Editing a nanobody against ribosomal protein bS6

The nanobody covers a face of β-strands, together with the adjoining loops, on the small ribosomal subunit protein bS6 from Chloroflexota. This surface mixes aliphatic and aromatic side chains with arginines and glutamates.

Target sequence: MREYELTFIVSPSGEEDQLQATIERVSRLVAGVEGEVTDVQPWGRRRLAYPIRHQRDGYFVTLRLRCRAQATAEIERALGLTEEVLRHLLVRWEAA

Starting nanobody: EVQLVESGGGLVQAGGSLRLSCVASGITISDLILAWYRQPPGNERDWVATIRGERTEYADSVKGRFTVSRDNAKNTLYLQMNSLEPEDTATYYCWDFDDDIWGQGTLVTVSS

Predicted complex (target, then binder):
């Protein structure tokens, strides 16, 4: 088991609960590969330098998670298929 | 309008050091999530390092040898590369995660 930091941008085009629903959906994806979300840090709504799908803003969220190193490819594949997730960055996390 | 421009690449002997720069224009980098990636010849682009606020993270292969930093006054992201190995040979790119903007890359060649 290794720790990872996952930052992703959620489309603001849904209703006000889309961010929370998306966080829960991503958490279920992680659980589906026997991983665990250990921390959730929503950043709030931030402006994009260029619009994505006519959206000028996005909700930024950073999660810390634990999973097997082999599971990271599946998590990234599933995030790429999650329509409300505009972009993600999954990187190894290590306590200072 | 928004551009990232890498520089500082070149030919260096194994064991040597280089510092790469990524100068941003048209956007302020102070609040961005920024990353370095590298593409070895004939291979896919691999993550190297990320900086978010004060937090830095590194790929296992470079940890302890590379340091990512930014200078907000110069609007520049840096990658200090020490103890270079031939396996570090690649084109290095900076990436603005927030906006999905890449630089054009700078080539680093490490000879034995």
């Amino acid at each position: 088991m290794r720790e990872y930091e996952l930052t992703f941008i959620v489309s603001p085009s849904g209703e006000e609960d889309q961010l929370q629903a998306t966080i829960e959906r991503v958490s279920r994806l992680v659980a589906g590969v026997e991983g665990e979300v250990t921390d959730v840090q929503p950043w709030g709504r931030r402006r994009l330098a260029y619009p994505i799908r006519h959206q000028r803003d996005g909700y930024f969220v950073t999660l810390r998670l634990r999973c097997r190193a082999q599971a990271t490819a599946e998590i990234e594949r599933a995030l790429g298929l999650t329509e409300e997730v505009l972009r993600h960055l999954l990187v190894r996390w290590e306590a200072a | 309008e928004v551009q990232l421009v890498e520089s500082g690449g070149g030919l260096v002997q194994a064991g040597g050091s280089l510092r790469l720069s990524c100068v941003a224009s048209g956007i302020t980098i102070s609040d961005l999530i920024l990353a370095w990636y590298r593409q070895p010849p004939g291979n896919e682009r691999d993550w190297v390092a990320t900086i978010r606020g004060e937090r830095t993270e590194y790929a296992d292969s470079v940890k302890g040898r590379f340091t990512v930093s930014r200078d907000n006054a110069k609007n520049t992201l840096y990658l200090q590369m020490n103890s270079l190995e031939p396996e570090d040979t690649a084109t290095y790119y900076c990436w603005d995660f927030d906006d999905d903007i890449w630089g054009q890359g700078t080539l680093v060649t490490v000879s034995s």

Numbering runs sequentially along each chain, with no antibody scheme, and every edit is in the binder. All the structures and effects described here are computed, and none is measured. Each mutant is built on and compared with the working design, the best one so far.

1. D100Y and I101S change two CDR3 residues: D100 forms a salt bridge with target R87, and I101 lies against target Y50. Together they are predicted to decrease affinity sharply. The mutant has no reliable pose. It gives up both a charge pair and a hydrophobic contact, and either loss could be responsible.

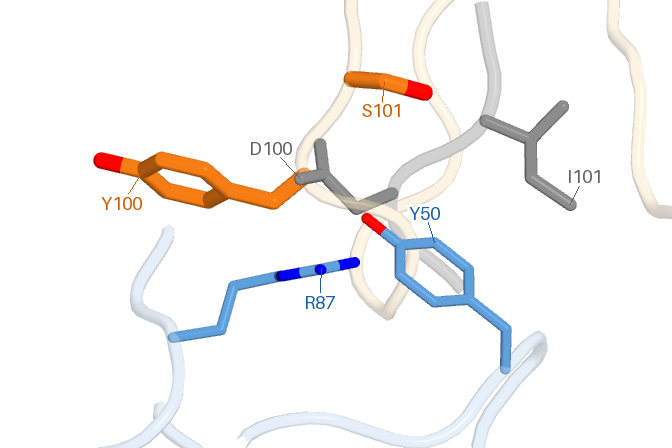
D100Y and I101S beside target Y50 and R87, with old side chains in gray, new ones in orange and target residues in blue. Only one of the repeated predictions is pictured each time, with dashes for its possible hydrogen bonds; a bond that most other predictions lack is treated as absent in the text.

2. I33V shortens a CDR1 residue touching target W43, while F97H replaces a CDR3 ring nestled among target T7, I9, F60, R87, H88 and L89. The computed verdict is a large loss, with no dependable binding geometry. A polar histidine may suit that largely hydrophobic patch poorly, but the two edits cannot be separated.

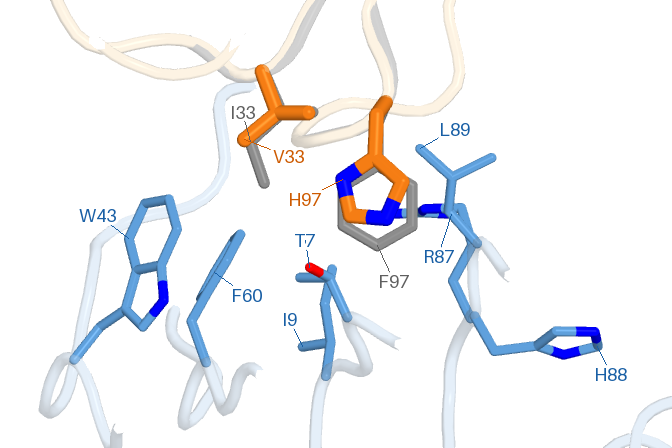
F97H and I33V laid onto the earlier pose, with target T7, I9, W43, F60, R87, H88 and L89.

3. F97L alone puts an aliphatic side chain in the same patch, where the phenylalanine's backbone also hydrogen-bonds to target R87. Per the model, it probably lowers affinity a great deal, and the complex becomes uncertain. Hydrophobicity alone seems insufficient: the site appears to need the broad, flat phenyl ring.

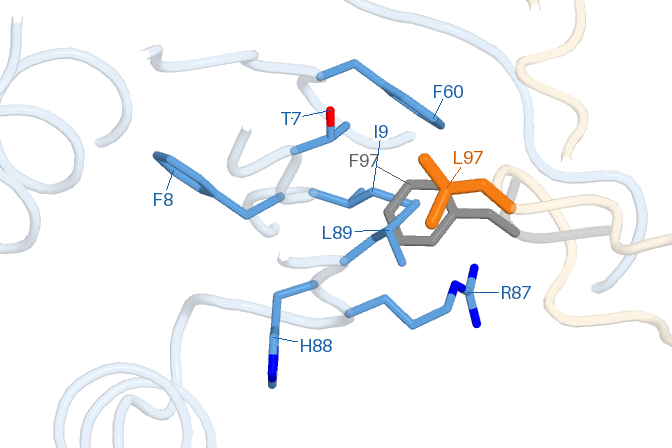
F97L among target T7, F8, I9, F60, R87, H88 and L89.

4. D99T alters a CDR3 aspartate that rests on target A49 and hydrogen-bonds to its backbone. The change is predicted to weaken binding greatly, leaving no trustworthy pose. Threonine branches at the β-carbon and has a shorter polar reach, so it may be unable to make that bond.

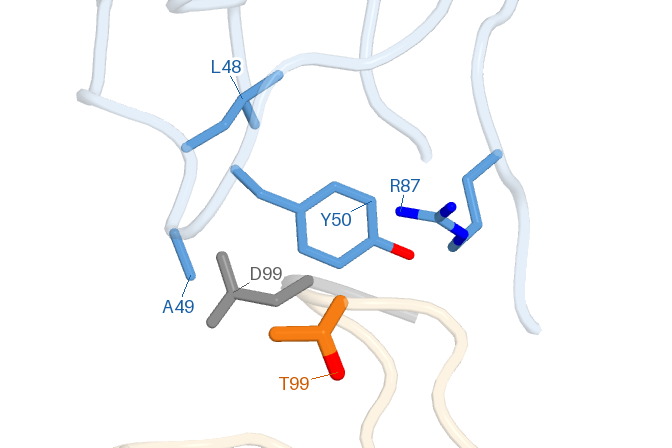
D99T near target L48, A49, Y50 and R87.

5. D98G removes a CDR3 side chain that pairs with target R46 and leans on target F60; this residue's backbone also bonds to target R87. The prediction is a loss, and the binder's placement is doubtful. Glycine offers nothing to pack with and may loosen the loop.

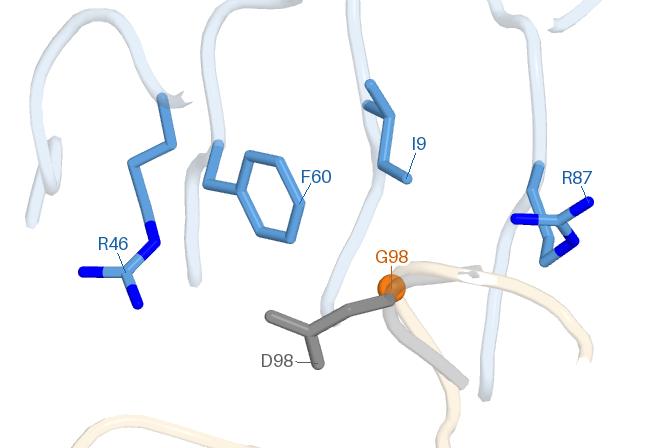
D98G with target I9, R46, F60 and R87.

6. R55I replaces a CDR2 arginine that forms a salt bridge with target E5, lies on target W93 and bonds to the backbone of target E94. Modelled affinity is essentially unaltered. The isoleucine only grazes target R64, while binder E57 trades its bond to the E94 backbone for one to W93. That adjustment may offset some of the lost contacts.

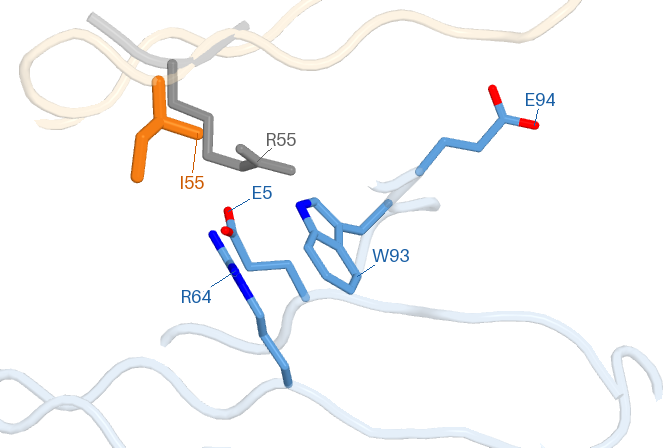
R55I with target E5, R64, W93 and E94.

7. R55V puts a still smaller residue in place of the arginine contacting target E5, W93 and E94. Predicted affinity again stays about level. Valine hardly reaches target R64; binder R52 gains a hydrogen bond to target Q41, and binder D60 loses its salt bridge to target R2. The arginine looks dispensable in this setting, but with no gain it stays.

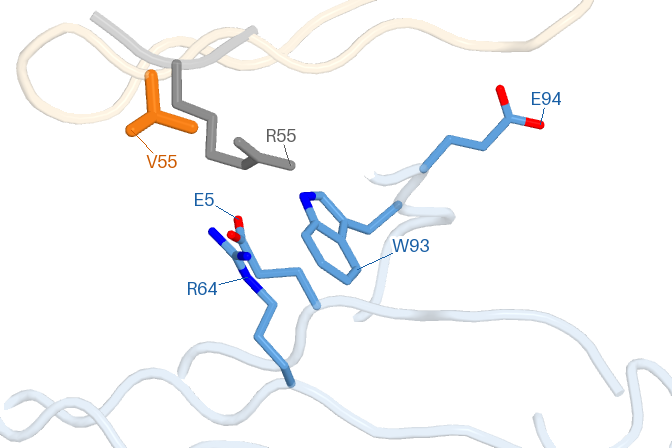
R55V with target E5, R64, W93 and E94.

8. W95F shrinks the CDR3 tryptophan that sits against target R87 and L89. The computed result is a heavy loss, with no well-defined complex. A single ring may be too small to span both residues or to support the binder's own loop.

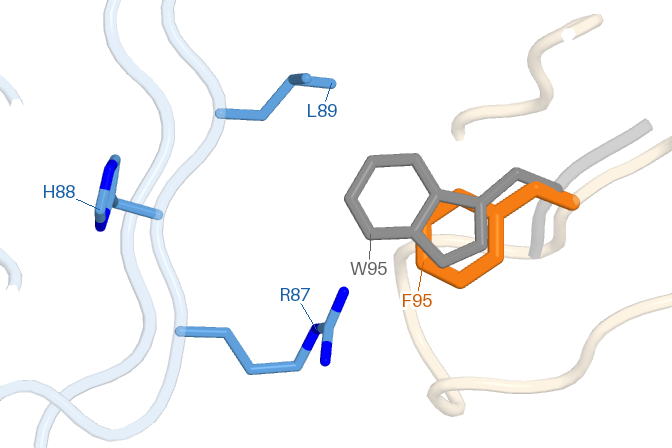
W95F beside target R87, H88 and L89.

9. E57N and Y58R edit CDR2. E57 touches target W93 and the E94 backbone but sits close to the like charge of target E5, while Y58 has no consistent contact. The model suggests a large boost in affinity, and this mutant becomes the working design. N57 meets target V91 and bonds to the R92 backbone. R58 makes a salt bridge and a backbone hydrogen bond with target E94, which gives up its salt bridge to binder K63. Relieved repulsion and the new pairing could both contribute, though neither edit is tested alone.

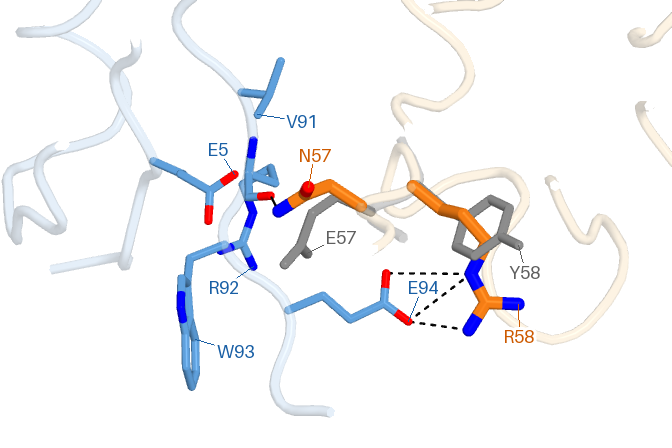
E57N and Y58R with target E5, V91, R92, W93 and E94.

10. E54G strips the side chain from a CDR2 residue with no lasting target contact. It leaves predicted affinity about where it was. Glycine makes no steady contact either, so the position seems to lie outside the interface, and E54 is kept.

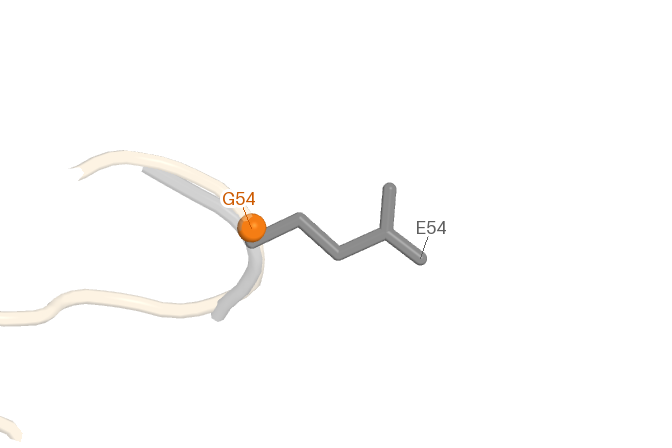
E54G, with no target residue close enough to be drawn.

11. D99N swaps the aspartate on target A49 for its amide. The computed verdict is neutral, and D99 remains. Asparagine preserves both the packing and the bond to the A49 backbone. Taken with D99T, this suggests that shape and hydrogen bonding matter more here than charge.

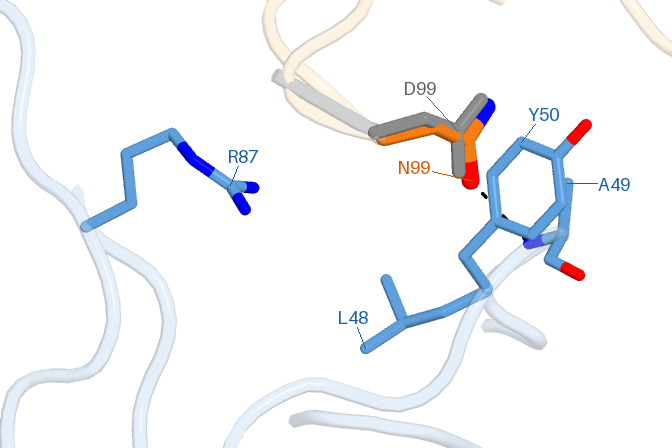
D99N near target L48, A49, Y50 and R87.

12. D100L replaces the aspartate that, in the working design, rests against target R87. The model expects much weaker binding and finds no convincing pose. Both mutants that remove this carboxylate fare badly, which suggests that an acid suits the neighboring arginine better than a bulky, uncharged side chain.

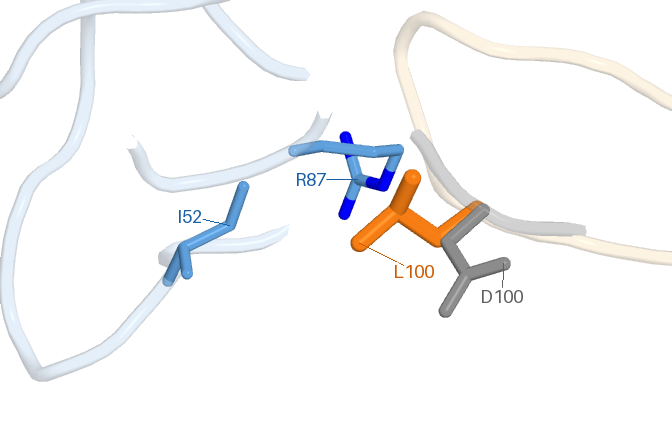
D100L laid onto the earlier pose, with target I52 and R87.

13. I33L moves the branch point of a side chain now touching target T7 and W43. The change increases predicted affinity and enters the working design. Leucine contacts target T7 and L89. Nearby, binder N57 shifts its hydrogen bonds to target E5 and the E94 backbone, while binder R52 loses its salt bridge to E5. Leucine probably fits the strand surface better, although the gain may be shared with these shifts.

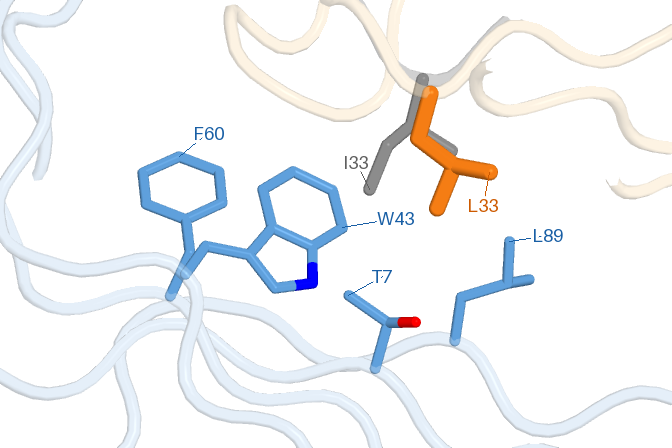
I33L with target T7, W43, F60 and L89.

14. L33Q puts an amide where the leucine meets target T7 and L89. The prediction comes out as a loss. Glutamine still touches T7 and even hydrogen-bonds to it, but no longer reaches L89. The new bond apparently does not repay the burial of a polar group and the lost hydrophobic packing.

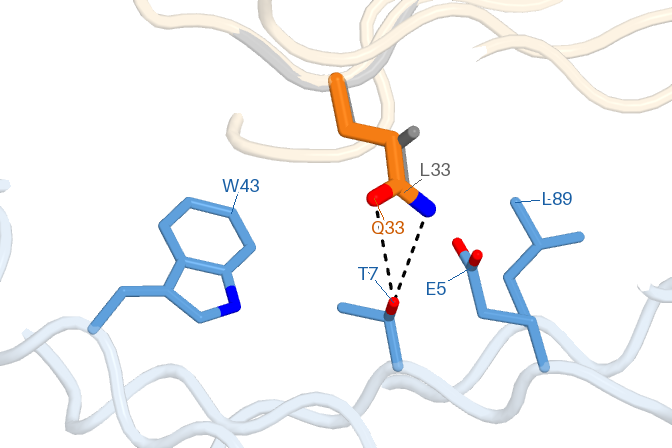
L33Q with target E5, T7, W43 and L89.

15. N57I and W95K change two separate sites. N57 bonds to target E5 and the E94 backbone and touches target R92, while W95 covers target R87 and L89. Modelled affinity probably falls steeply, and the pose is unresolved. Isoleucine cannot make the side-chain hydrogen bonds, and lysine brings positive charge toward R87, so either edit could be at fault.

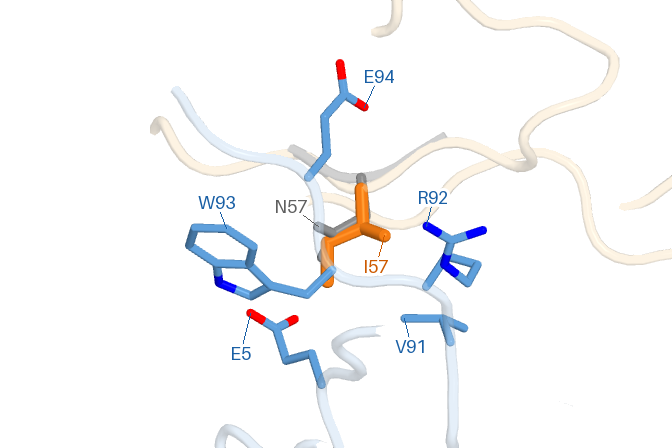
N57I laid onto the earlier pose, with target E5, V91, R92, W93 and E94.

16. R55W puts a large aromatic in place of the arginine engaging target E5, W93 and E94. Predicted affinity decreases sharply. The tryptophan finds plenty to touch, at target D39, Q41, W43, T62 and R64, but binder N57 loses its bond to target E5 and binder D31 its backbone bond to target R46. The ring seems to gain its contacts by disturbing others.

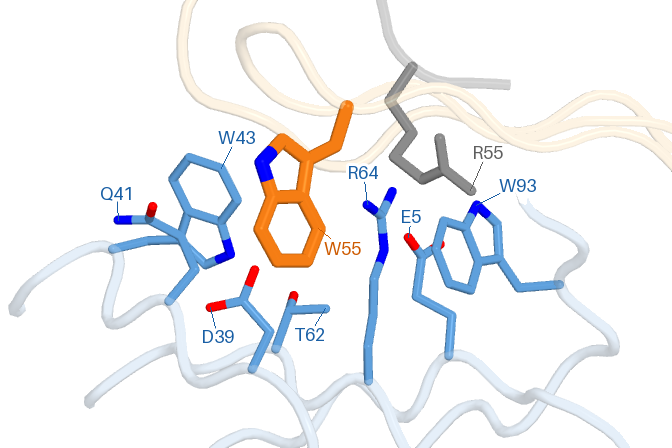
R55W with target E5, D39, Q41, W43, T62, R64 and W93.

17. D98N neutralizes the aspartate that pairs with target R46 and lies on target F60. The computed verdict is a gain, and the edit is carried forward. Asparagine forgoes the salt bridge but keeps the F60 contact and the backbone bond to target R87, and adds packing against target W43. Considering D98G too, the position seems to need a side chain, with a neutral one sitting more comfortably between the aromatics.

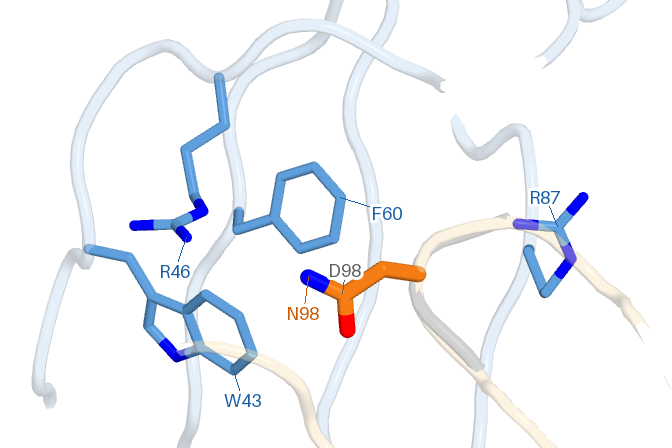
D98N with target W43, R46, F60 and R87.

18. R55F puts a phenyl ring where the arginine meets target E5, W93 and E94. Per the model, it probably lowers affinity by a wide margin. The ring only brushes target Q41 and W93, and binder N57 loses contact with target R92, although binder R52 regains its salt bridge to E5. Aromatic bulk may fit poorly here. The arginine may also matter more than when isoleucine and valine were tried, since the design has changed around it.

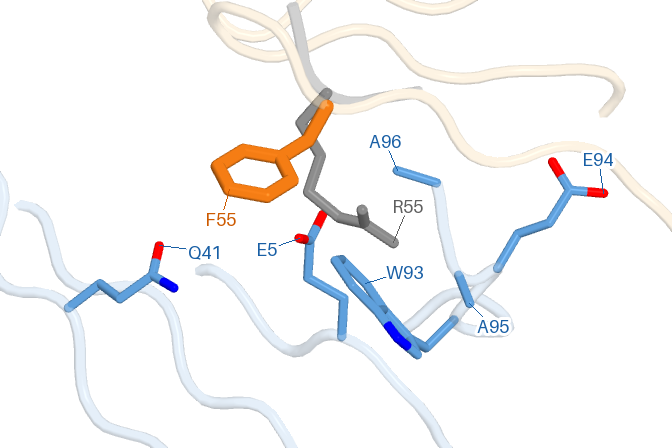
R55F with target E5, Q41, W93, E94, A95 and A96.

The best design overall is mutant 17, which carries I33L, E57N, Y58R and D98N. It has a confidently modelled interface and is predicted to bind far better than the starting nanobody.

Final nanobody: EVQLVESGGGLVQAGGSLRLSCVASGITISDLLLAWYRQPPGNERDWVATIRGERTNRADSVKGRFTVSRDNAKNTLYLQMNSLEPEDTATYYCWDFNDDIWGQGTLVTVSS

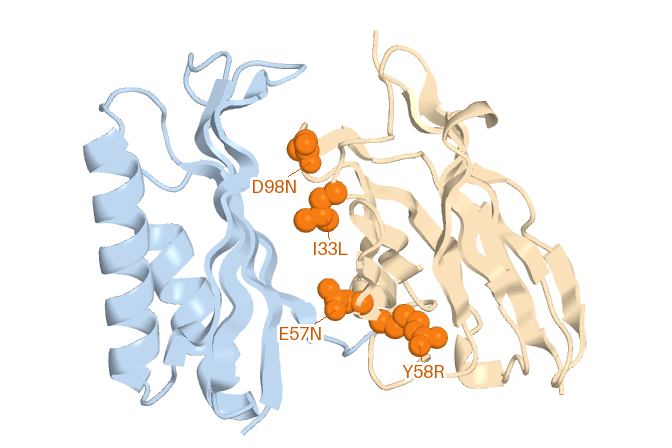
The whole final complex, with the target pale blue, the binder pale orange and the side chains that differ from the start as orange spheres.

The predictions favor a binder whose CDR3 carries the central packing: phenylalanine at 97 in the patch around target I9, F60 and L89, and tryptophan at 95 over target R87 and L89. Around these, they favor asparagine at 98 against target W43 and F60, aspartate or asparagine at 99 for the target A49 backbone, and aspartate at 100 beside target R87. In CDR1, leucine at 33 is preferred over target T7.

Toward target E5 and E94, they favor the combination of neutral, polar N57 and positive R58, with R55 retained. The things to avoid are smaller replacements at 95 or 97, glycine at 98, threonine at 99, a hydrophobe at 100, glutamine at 33, aromatics at 55 and, probably, an acid at 57 facing target E5.